# Fitting a nanobody to a helical face of a MarR-type protein

A helical face rich in alanine gives a binder little to grip. Its methyl groups offer only shallow packing, and the polar side chains around them need hydrogen-bond partners if they are to give up their water. That is the problem this site on an HTH marR-type domain-containing protein poses for a nanobody.

The target sequence: MIVSPVHHNSPAEETQQLGEELRQVISAFVREVRKATGTQRNSQHETLELLEASGPLSVAELARLRGVKHQSMRLVAAELEQQQLVVRQKDPADNRAQLITLTDDARSQLAAARALRSEWIAGELHRKLDTASQEELRHGLAALRKLLDAGLQPPENHQ

The starting nanobody: QVQLQESGGGLVQAGGSLRLSCAASGTISSNQLMGWYRQAPGKERELVAGITNGGIAAYADSVKGRFTISRDNAKNTVYLQMNSLKPEDTAVYYCAVFRPGGGGISREYTYWGQGTQVTVSS

Computed backbone of the complex, before any changes:
Amino acid sequence: MIVSPVHHNSPAEETQQLGEELRQVISAFVREVRKATGTQRNSQHETLELLEASGPLSVAELARLRGVKHQSMRLVAAELEQQQLVVRQKDPADNRAQLITLTDDARSQLAAARALRSEWIAGELHRKLDTASQEELRHGLAALRKLLDAGLQPPENHQ
Amino acid sequence: QVQLQESGGGLVQAGGSLRLSCAASGTISSNQLMGWYRQAPGKERELVAGITNGGIAAYADSVKGRFTISRDNAKNTVYLQMNSLKPEDTAVYYCAVFRPGGGGISREYTYWGQGTQVTVSS
């Protein structure tokens, strides 16, 4: 019996292994960045980031996008409004609904938090990765960008 | 404990320039920025610009391209160069050491200067 020097993983098995490794590494990296910079992930911060990315949204839309109950999202929105980080505006398409909108102060606070995280990350890259490793990271980021591109359609699956 | 000393405010015509300075004493943590907030009469205090210890800057949308924040770590001093000033920039400007955050609770880790008046006439 020839003992194959490799048990050749199928393409499906290799993709599954890569997916788990990607999930694990990204989770750990994000957690470490936020810990090192003191920029905690919480319901308020997630809501502000979602509004920055998506523009004005109703409480129902926010709840759906965040995967939380409507009542819970309503409380977070009220807290943000009390802190003057959001305002409510009438939805021009539906006068029964209000849209939650970032204030300029909220946008500035988000930018400051990104500056802290970017500074920490750049410092870690400089200290821990040589030029070749940084180039490998650039290629990986290009691949991740393709995964995040909402305009691409998946290939048709043919057996 | 951090103490902050501001200078550089004043009266200027629209389109003019001012440079604010703020010297800090004490230790600033790696999760804090130095920068400026402003408060116009009848309005809430808002973040205008901040800069990290390593020099990465953040700006309010209303001042991008007109204001530049910079830092001299040897002097523990930050500067705000304010160009193309508009009447809407009229406010008391407060130097601050702060943590960015989601509102009032995060502001409890903020140290403030005394404030300096900037008035932009039309």
């Amino acid at each position: 019996m020839i003992v194959s020097p490799v048990h050749h993983n199928s393409p499906a098995e290799e993709t599954q292994q890569l997916g788990e490794e990607l999930r694990q590494v990204i989770s750990a990296f994000v957690r470490e960045v936020r810990k090192a910079t003191g920029t905690q992930r919480n319901s308020q911060h997630e809501t502000l980031e979602l509004l920055e990315a998506s523009g004005p949204l109703s409480v129902a839309e926010l709840a759906r996008l965040r995967g939380v109950k409507h009542q819970s999202m309503r409380l977070v929105a009220a807290e943000l409004e009390q802190q003057q980080l959001v305002v409510r505006q009438k939805d021009p398409a539906d006068n029964r609904a209000q849209l939650i909108t970032l204030t300029d102060d909220a946008r500035s606070q988000l930018a400051a938090a990104r500056a802290l995280r970017s500074e920490w990350i750049a410092g870690e890259l400089h200290r821990k990765l040589d030029t070749a490793s940084q180039e490998e990271l650039r290629h990986g980021l290009a691949a991740l960008r393709k995964l995040l591109d909402a305009g691409l359609q998946p290939p048709e699956n043919h057996q | 404990q951090v103490q902050l000393q501001e200078s550089g405010g004043g009266l200027v015509q629209a389109g003019g320039s001012l440079r604010l300075s703020c010297a800090a004493s004490g230790t600033i943590s790696s999760n804090q920025l130095m920068g400026w907030y402003r408060q116009a009469p009848g309005k809430e205090r808002e973040l205008v610009a901040g800069i990290t210890n390593g020099g990465i800057a953040a700006y309010a949308d209303s001042v991008k391209g007109r204001f530049t924040i910079s830092r001299d770590n040897a002097k523990n001093t930050v500067y705000l160069q304010m160009n193309s000033l508009k009447p809407e920039d009229t406010a008391v400007y407060y130097c601050a050491v702060f943590r960015p955050g989601g509102g009032g609770i995060s502001r409890e880790y903020t140290y403030w200067g005394q404030g300096t008046q900037v008035t932009v006439s039309s």

All structures and outcomes here are predictions rather than measurements, and real binding may differ. Residues are numbered sequentially along each chain, not by an antibody scheme.

The starting design lies mainly along the target helix that carries Asp105 through Glu119. Binder Leu33, Ala58 and Pro100 cover a patch formed by target Ala111, Ala112, Ala113 and Leu116. In CDR2, Thr52, Gly54 and Ile56 gather around target Glu119, while framework Tyr37 and the backbone of CDR3 Gly101 hydrogen-bond to target Gln109. Framework Glu44, Glu46 and Leu47 extend the interface to target Gln84, Asp105 and Ser108.

## Asn31→Tyr and Gln32→Val

Together, Asn31→Tyr and Gln32→Val in CDR1 are expected to hurt greatly. Both original amides only graze target Leu116, with Asn31 also brushing target Thr37 and Gly38, and the mutant cannot be placed reliably on the target. Such light contacts do not explain the loss, and neither substitution can be singled out. The starting design stays.

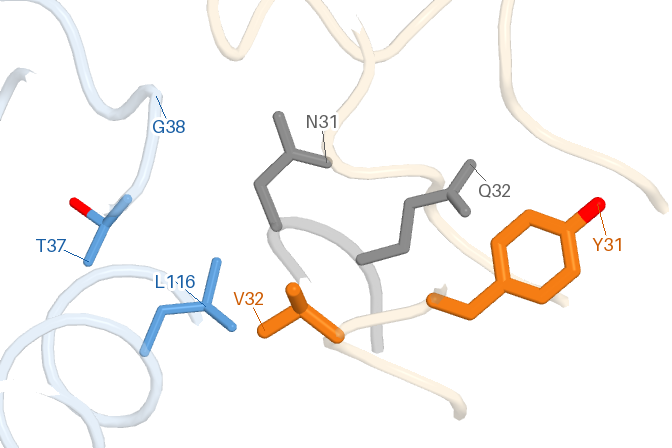
Asn31→Tyr and Gln32→Val overlaid on the earlier pose, with old side chains gray, new ones orange, and target Thr37, Gly38 and Leu116 blue. Here and below, any dashes link polar atoms that lie close in one sampled model; the text follows the consensus of the predictions, so the two can differ.

## Gly54→Leu and Gly101→Ile

With Gly54→Leu in CDR2 and Gly101→Ile in CDR3, the modelled interaction gets weaker. Leu54 keeps the backbone hydrogen bond to target Glu119 and adds packing against it. Ile101 nestles among target Leu48, Leu85, Gln109 and Leu110, but the glycine's backbone bond to Gln109 is gone. The added packing may not repay that lost bond, though either substitution could be responsible. Neither is kept.

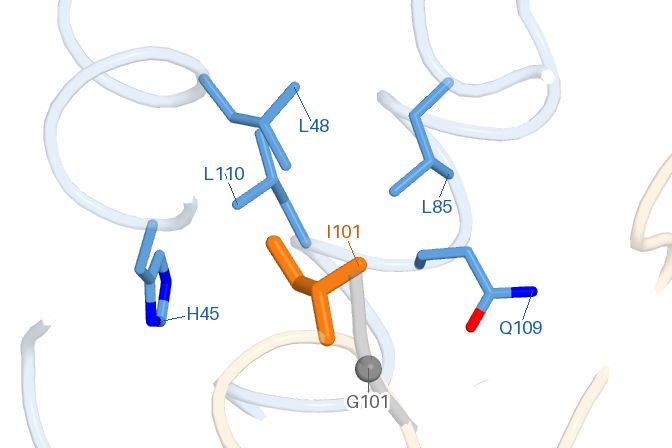
Gly101→Ile with target His45, Leu48, Leu85, Gln109 and Leu110.

## Gly54→Ser and Arg99→Ile

The mutant pairing Gly54→Ser with Arg99→Ile is far inferior to the starting design by the score. Originally, the Gly54 backbone bonds to target Glu119, and Arg99 in CDR3 just reaches target Gln109. No dependable arrangement emerges for the mutant, so the cost could come from restricting the CDR2 turn, removing the arginine, or both.

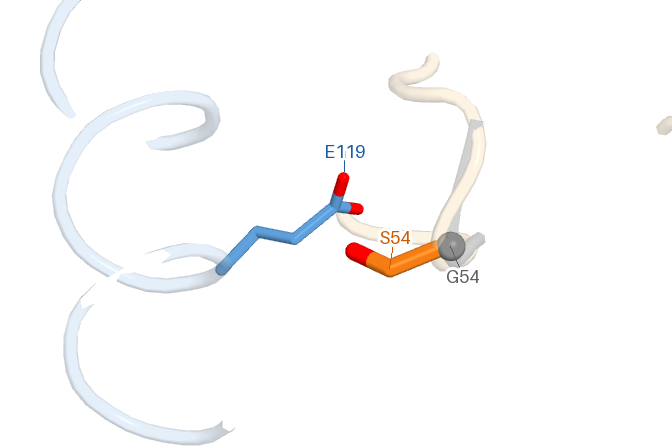
Gly54→Ser overlaid on the earlier pose beside target Glu119.

## Arg99→Glu

On its own, Arg99→Glu makes the modelled interaction much weaker. The arginine's faint contact with target Gln109 seems too small to explain why the nanobody now lacks a well-defined position. Reversing the charge may disturb the shape of CDR3 or its electrostatic match with the target.

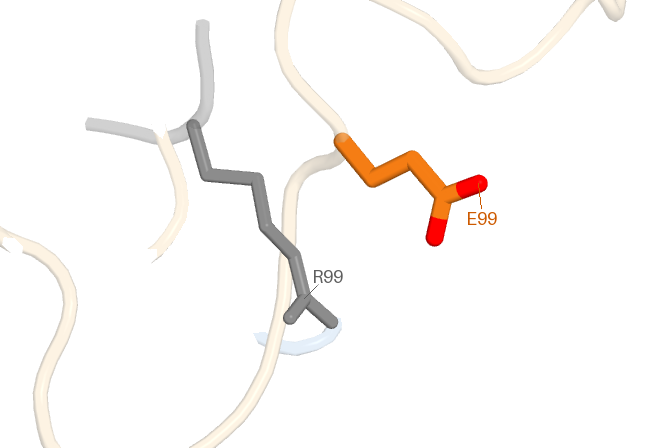
Arg99→Glu overlaid on the earlier pose, with no target residue close enough to be drawn.

## Gly103→Ser

Further along CDR3, Gly103→Ser is expected to hurt badly. The glycine only skims target Gln83 and Leu85, yet with serine the placement becomes uncertain. Glycine can adopt backbone angles that are costly for other residues, and the loop may need that freedom here.

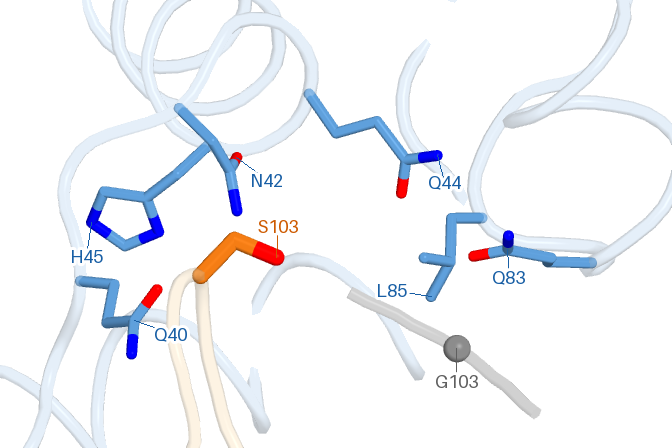
Gly103→Ser overlaid on the earlier pose among target Gln40, Asn42, Gln44, His45, Gln83 and Leu85.

## Leu33→Phe

Leu33→Phe in CDR1 gives a mutant that is greatly inferior by the score. Leucine rests against target Ala112 and Leu116 at the center of the nonpolar patch, whereas phenylalanine yields no trustworthy complex. Both are hydrophobic, so shape is the likely problem: a helix surface offers little room to sink a larger, rigid ring.

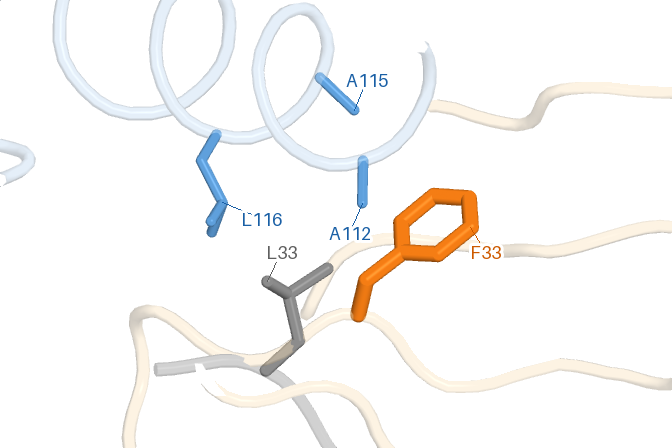
Leu33→Phe with target Ala112, Ala115 and Leu116.

## Ile56→Leu

The modelled interaction weakens sharply with Ile56→Leu in CDR2. Isoleucine lies across target Ala115, Ser118 and Glu119, while the mutant has no settled orientation. The two side chains are isomers, which suggests that branching next to the backbone matters, either for this packing or for the local conformation.

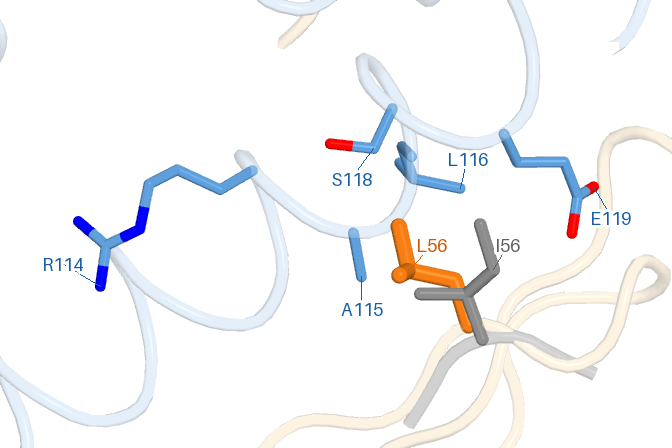
Ile56→Leu overlaid on the earlier pose near target Arg114, Ala115, Leu116, Ser118 and Glu119.

## Asn53→Gly

Removing a CDR2 side chain through Asn53→Gly is expected to hurt severely. Asparagine has only marginal contact with target Glu119, so direct contacts do not account for the mutant's ill-defined placement. One possibility is that a third consecutive glycine leaves the turn too flexible.

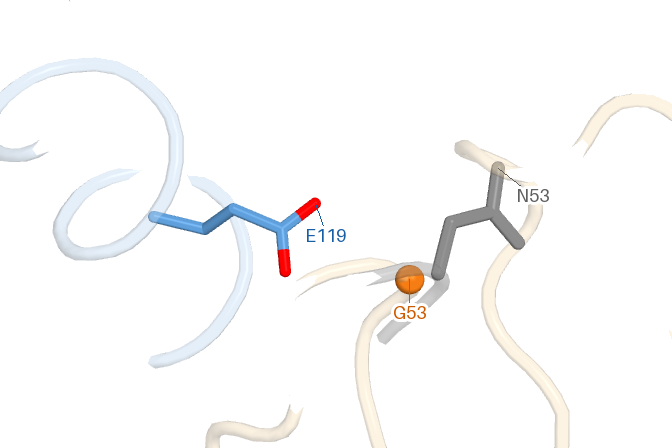
Asn53→Gly overlaid on the earlier pose next to target Glu119.

## Asn53→Ile

At the same position, Asn53→Ile is far inferior to the starting design by the score. The light touch on target Glu119 again gives way to an unreliable complex. Since both glycine and a bulky hydrophobe fare poorly, asparagine may support the turn through its polar amide or its backbone preferences.

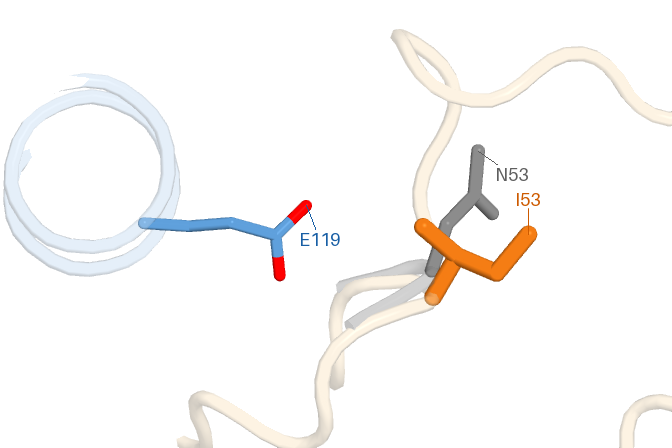
Asn53→Ile overlaid on the earlier pose, with target Glu119.

## Thr52→Leu

Thr52→Leu in CDR2 leaves the modelled interaction far weaker. Threonine does two jobs, fitting against target Ala115, Leu116 and Glu119 while hydrogen-bonding to that glutamate. The mutant's contacts cannot be read with confidence, but leucine is larger and has no hydroxyl, which probably suits this boundary between nonpolar and charged surface poorly.

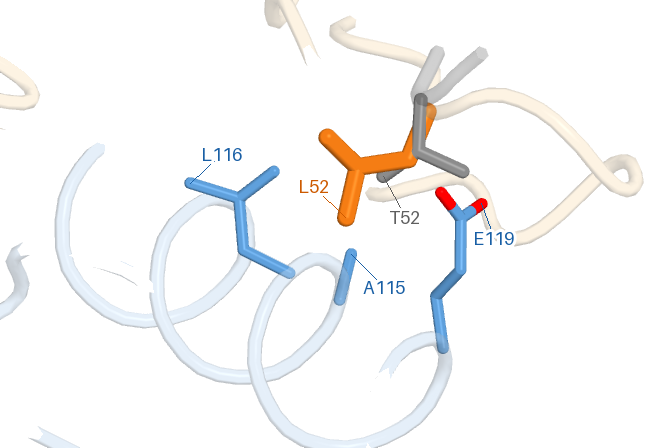
Thr52→Leu overlaid on the earlier pose against target Ala115, Leu116 and Glu119.

## Phe98→Ile

Near the base of CDR3, Phe98→Ile is expected to hurt a great deal. The ring scarcely meets target Ala112, yet the mutant finds no convincing position. The interface contacts offer little explanation; the phenylalanine may instead brace the loop from within the nanobody.

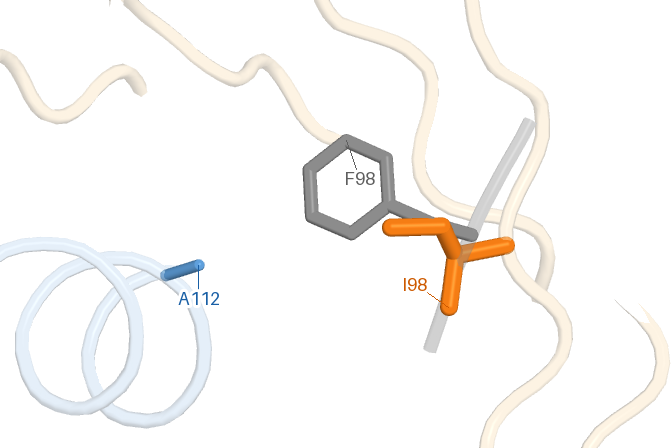
Phe98→Ile overlaid on the earlier pose near target Ala112.

## Thr52→Ile

By the score, Thr52→Ile is far inferior to the starting design, still the best design so far. Isoleucine keeps threonine's branching but lacks a hydroxyl for target Glu119, and no reliable fit against target Ala115 and Leu116 is found. Taken with the leucine mutant, this points to a need for the hydroxyl, the small size, or both.

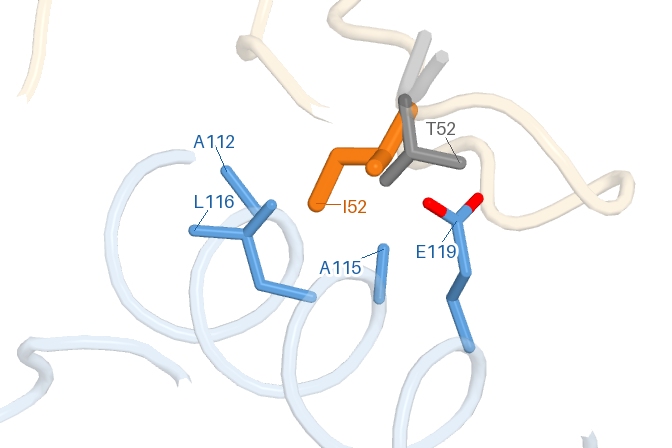
Thr52→Ile overlaid on the earlier pose with target Ala112, Ala115, Leu116 and Glu119.

## Gly102→Val

With Gly102→Val in CDR3, the modelled interaction gets stronger. Where glycine merely brushes the target's loop residues Gln83 and Leu85, valine settles against Leu48, Gln109 and Leu110 on its helices. A compact hydrophobic side chain plausibly buries leucine surface that glycine leaves unused. The substitution is carried forward, and this mutant becomes the best design so far.

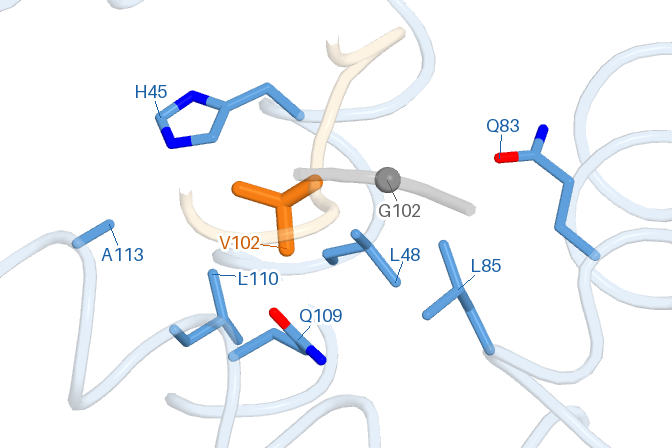
Gly102→Val among target His45, Leu48, Gln83, Leu85, Gln109, Leu110 and Ala113.

## Tyr59→Arg

Added to the Val102 design, Tyr59→Arg in CDR2 is expected to hurt greatly. Tyrosine and arginine each make only glancing contact with target Ser108, but the nanobody shifts on the target. The local contact does not explain the loss, and the tyrosine may help hold neighboring binder residues in place. Tyr59 is retained.

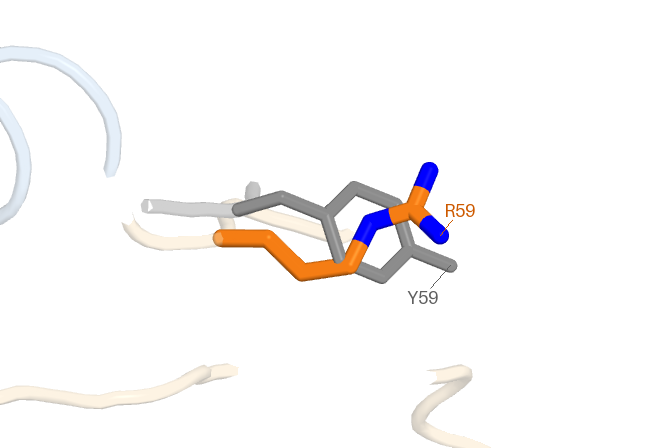
Tyr59→Arg, with no target residue near enough to be drawn.

## Thr52→Arg and Ala58→Lys

Combining Thr52→Arg and Ala58→Lys in CDR2 gives a much weaker modelled interaction than the best design so far. Beforehand, Thr52 bonds to target Glu119 and Ala58 sits against target Ala111 and Ala112; afterward, no clear binding mode remains. Arginine could in principle pair with the glutamate, but long charged side chains may not fit so close to the helix. Their separate effects are unknown, and both are dropped.

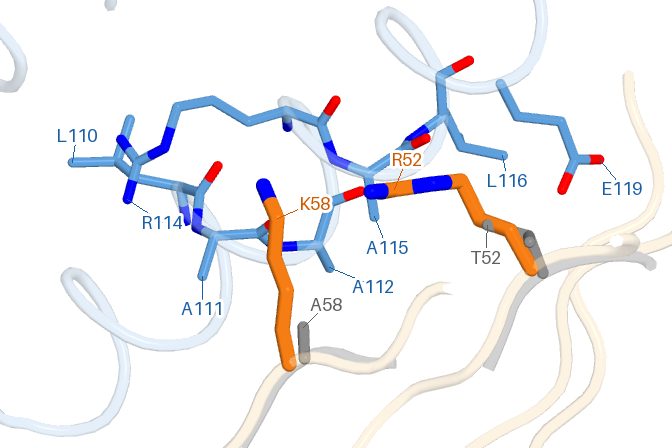
Thr52→Arg and Ala58→Lys overlaid on the earlier pose, with target residues including Ala111, Ala112, Ala115, Leu116 and Glu119.

## Asn31→Arg and Gly101→Lys

The mutant carrying Asn31→Arg in CDR1 and Gly101→Lys in CDR3 is superior by the score to the best design so far. In that design Asn31 rests on target Thr37. Arginine keeps this contact, adds target Gly38, and hydrogen-bonds to the target backbone at Lys35 and Ala36, where carbonyls at a helix end should welcome a positive donor.

Lys101 preserves the backbone bond to target Gln109 that the Ile101 mutant loses. It also lies along target Leu85 and Gln109 and bonds to the backbone of target Gln83. Elsewhere, the backbone of binder Asn53 gains a bond to target Glu119. Both substitutions are kept, and the credit belongs to the pair.

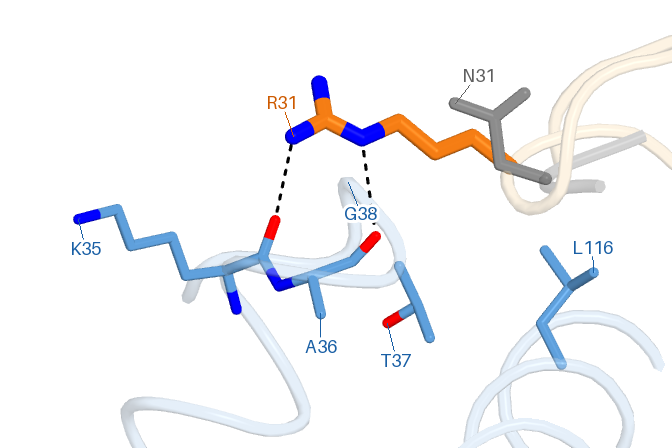
Asn31→Arg with target Lys35, Ala36, Thr37, Gly38 and Leu116.

## The final design and what this target asks of a binder

The overall best design carries Asn31→Arg, Gly101→Lys and Gly102→Val: QVQLQESGGGLVQAGGSLRLSCAASGTISSRQLMGWYRQAPGKERELVAGITNGGIAAYADSVKGRFTISRDNAKNTVYLQMNSLKPEDTAVYYCAVFRPKVGGISREYTYWGQGTQVTVSS

It is far superior to the start by the score, and its interface is predicted with confidence. Val102 now lies against target His45, Gln109 and Leu110. Binder Arg99 hydrogen-bonds to the backbone of target Gly38, and the backbones of binder Gly103 and Gly104 bond to target Asn42 and Gln44, respectively.

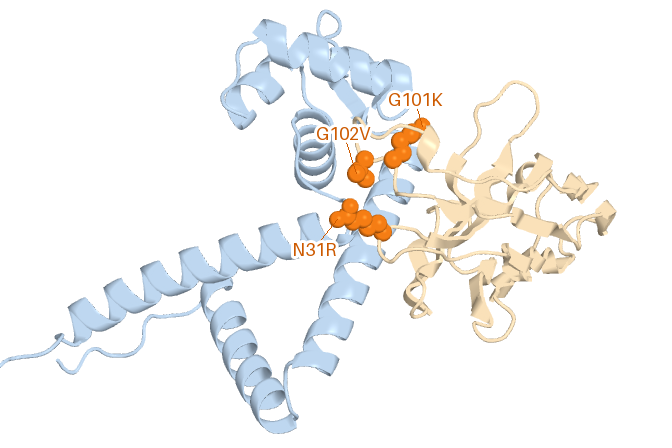
The final complex, with the target pale blue, the binder pale orange, and binder Arg31, Lys101 and Val102 as orange spheres.

The predictions favor closely fitted aliphatic side chains over the alanine-rich helix, supplied by binder Leu33, Ile56, Ala58 and Pro100, with Leu47 alongside. They also favor partners for the helix's polar residues: small, hydroxyl-bearing Thr52 and the CDR2 backbone for target Glu119, and Tyr37 and the backbone of binder position 101 for target Gln109.

The predicted gains lie around this core. A compact hydrophobe suits binder position 102, and long, positive side chains at 31 and 101, tested only together, reach the target's backbone.

The same predictions argue against an aromatic ring at binder position 33, altered branching at 56, larger side chains at 52 and a negative charge at 99. They also favor keeping binder Asn53, Tyr59, Phe98 and Gly103: each has little contact with the target when it is substituted, yet every replacement tried is very costly, perhaps because these residues shape the loops that carry the interface.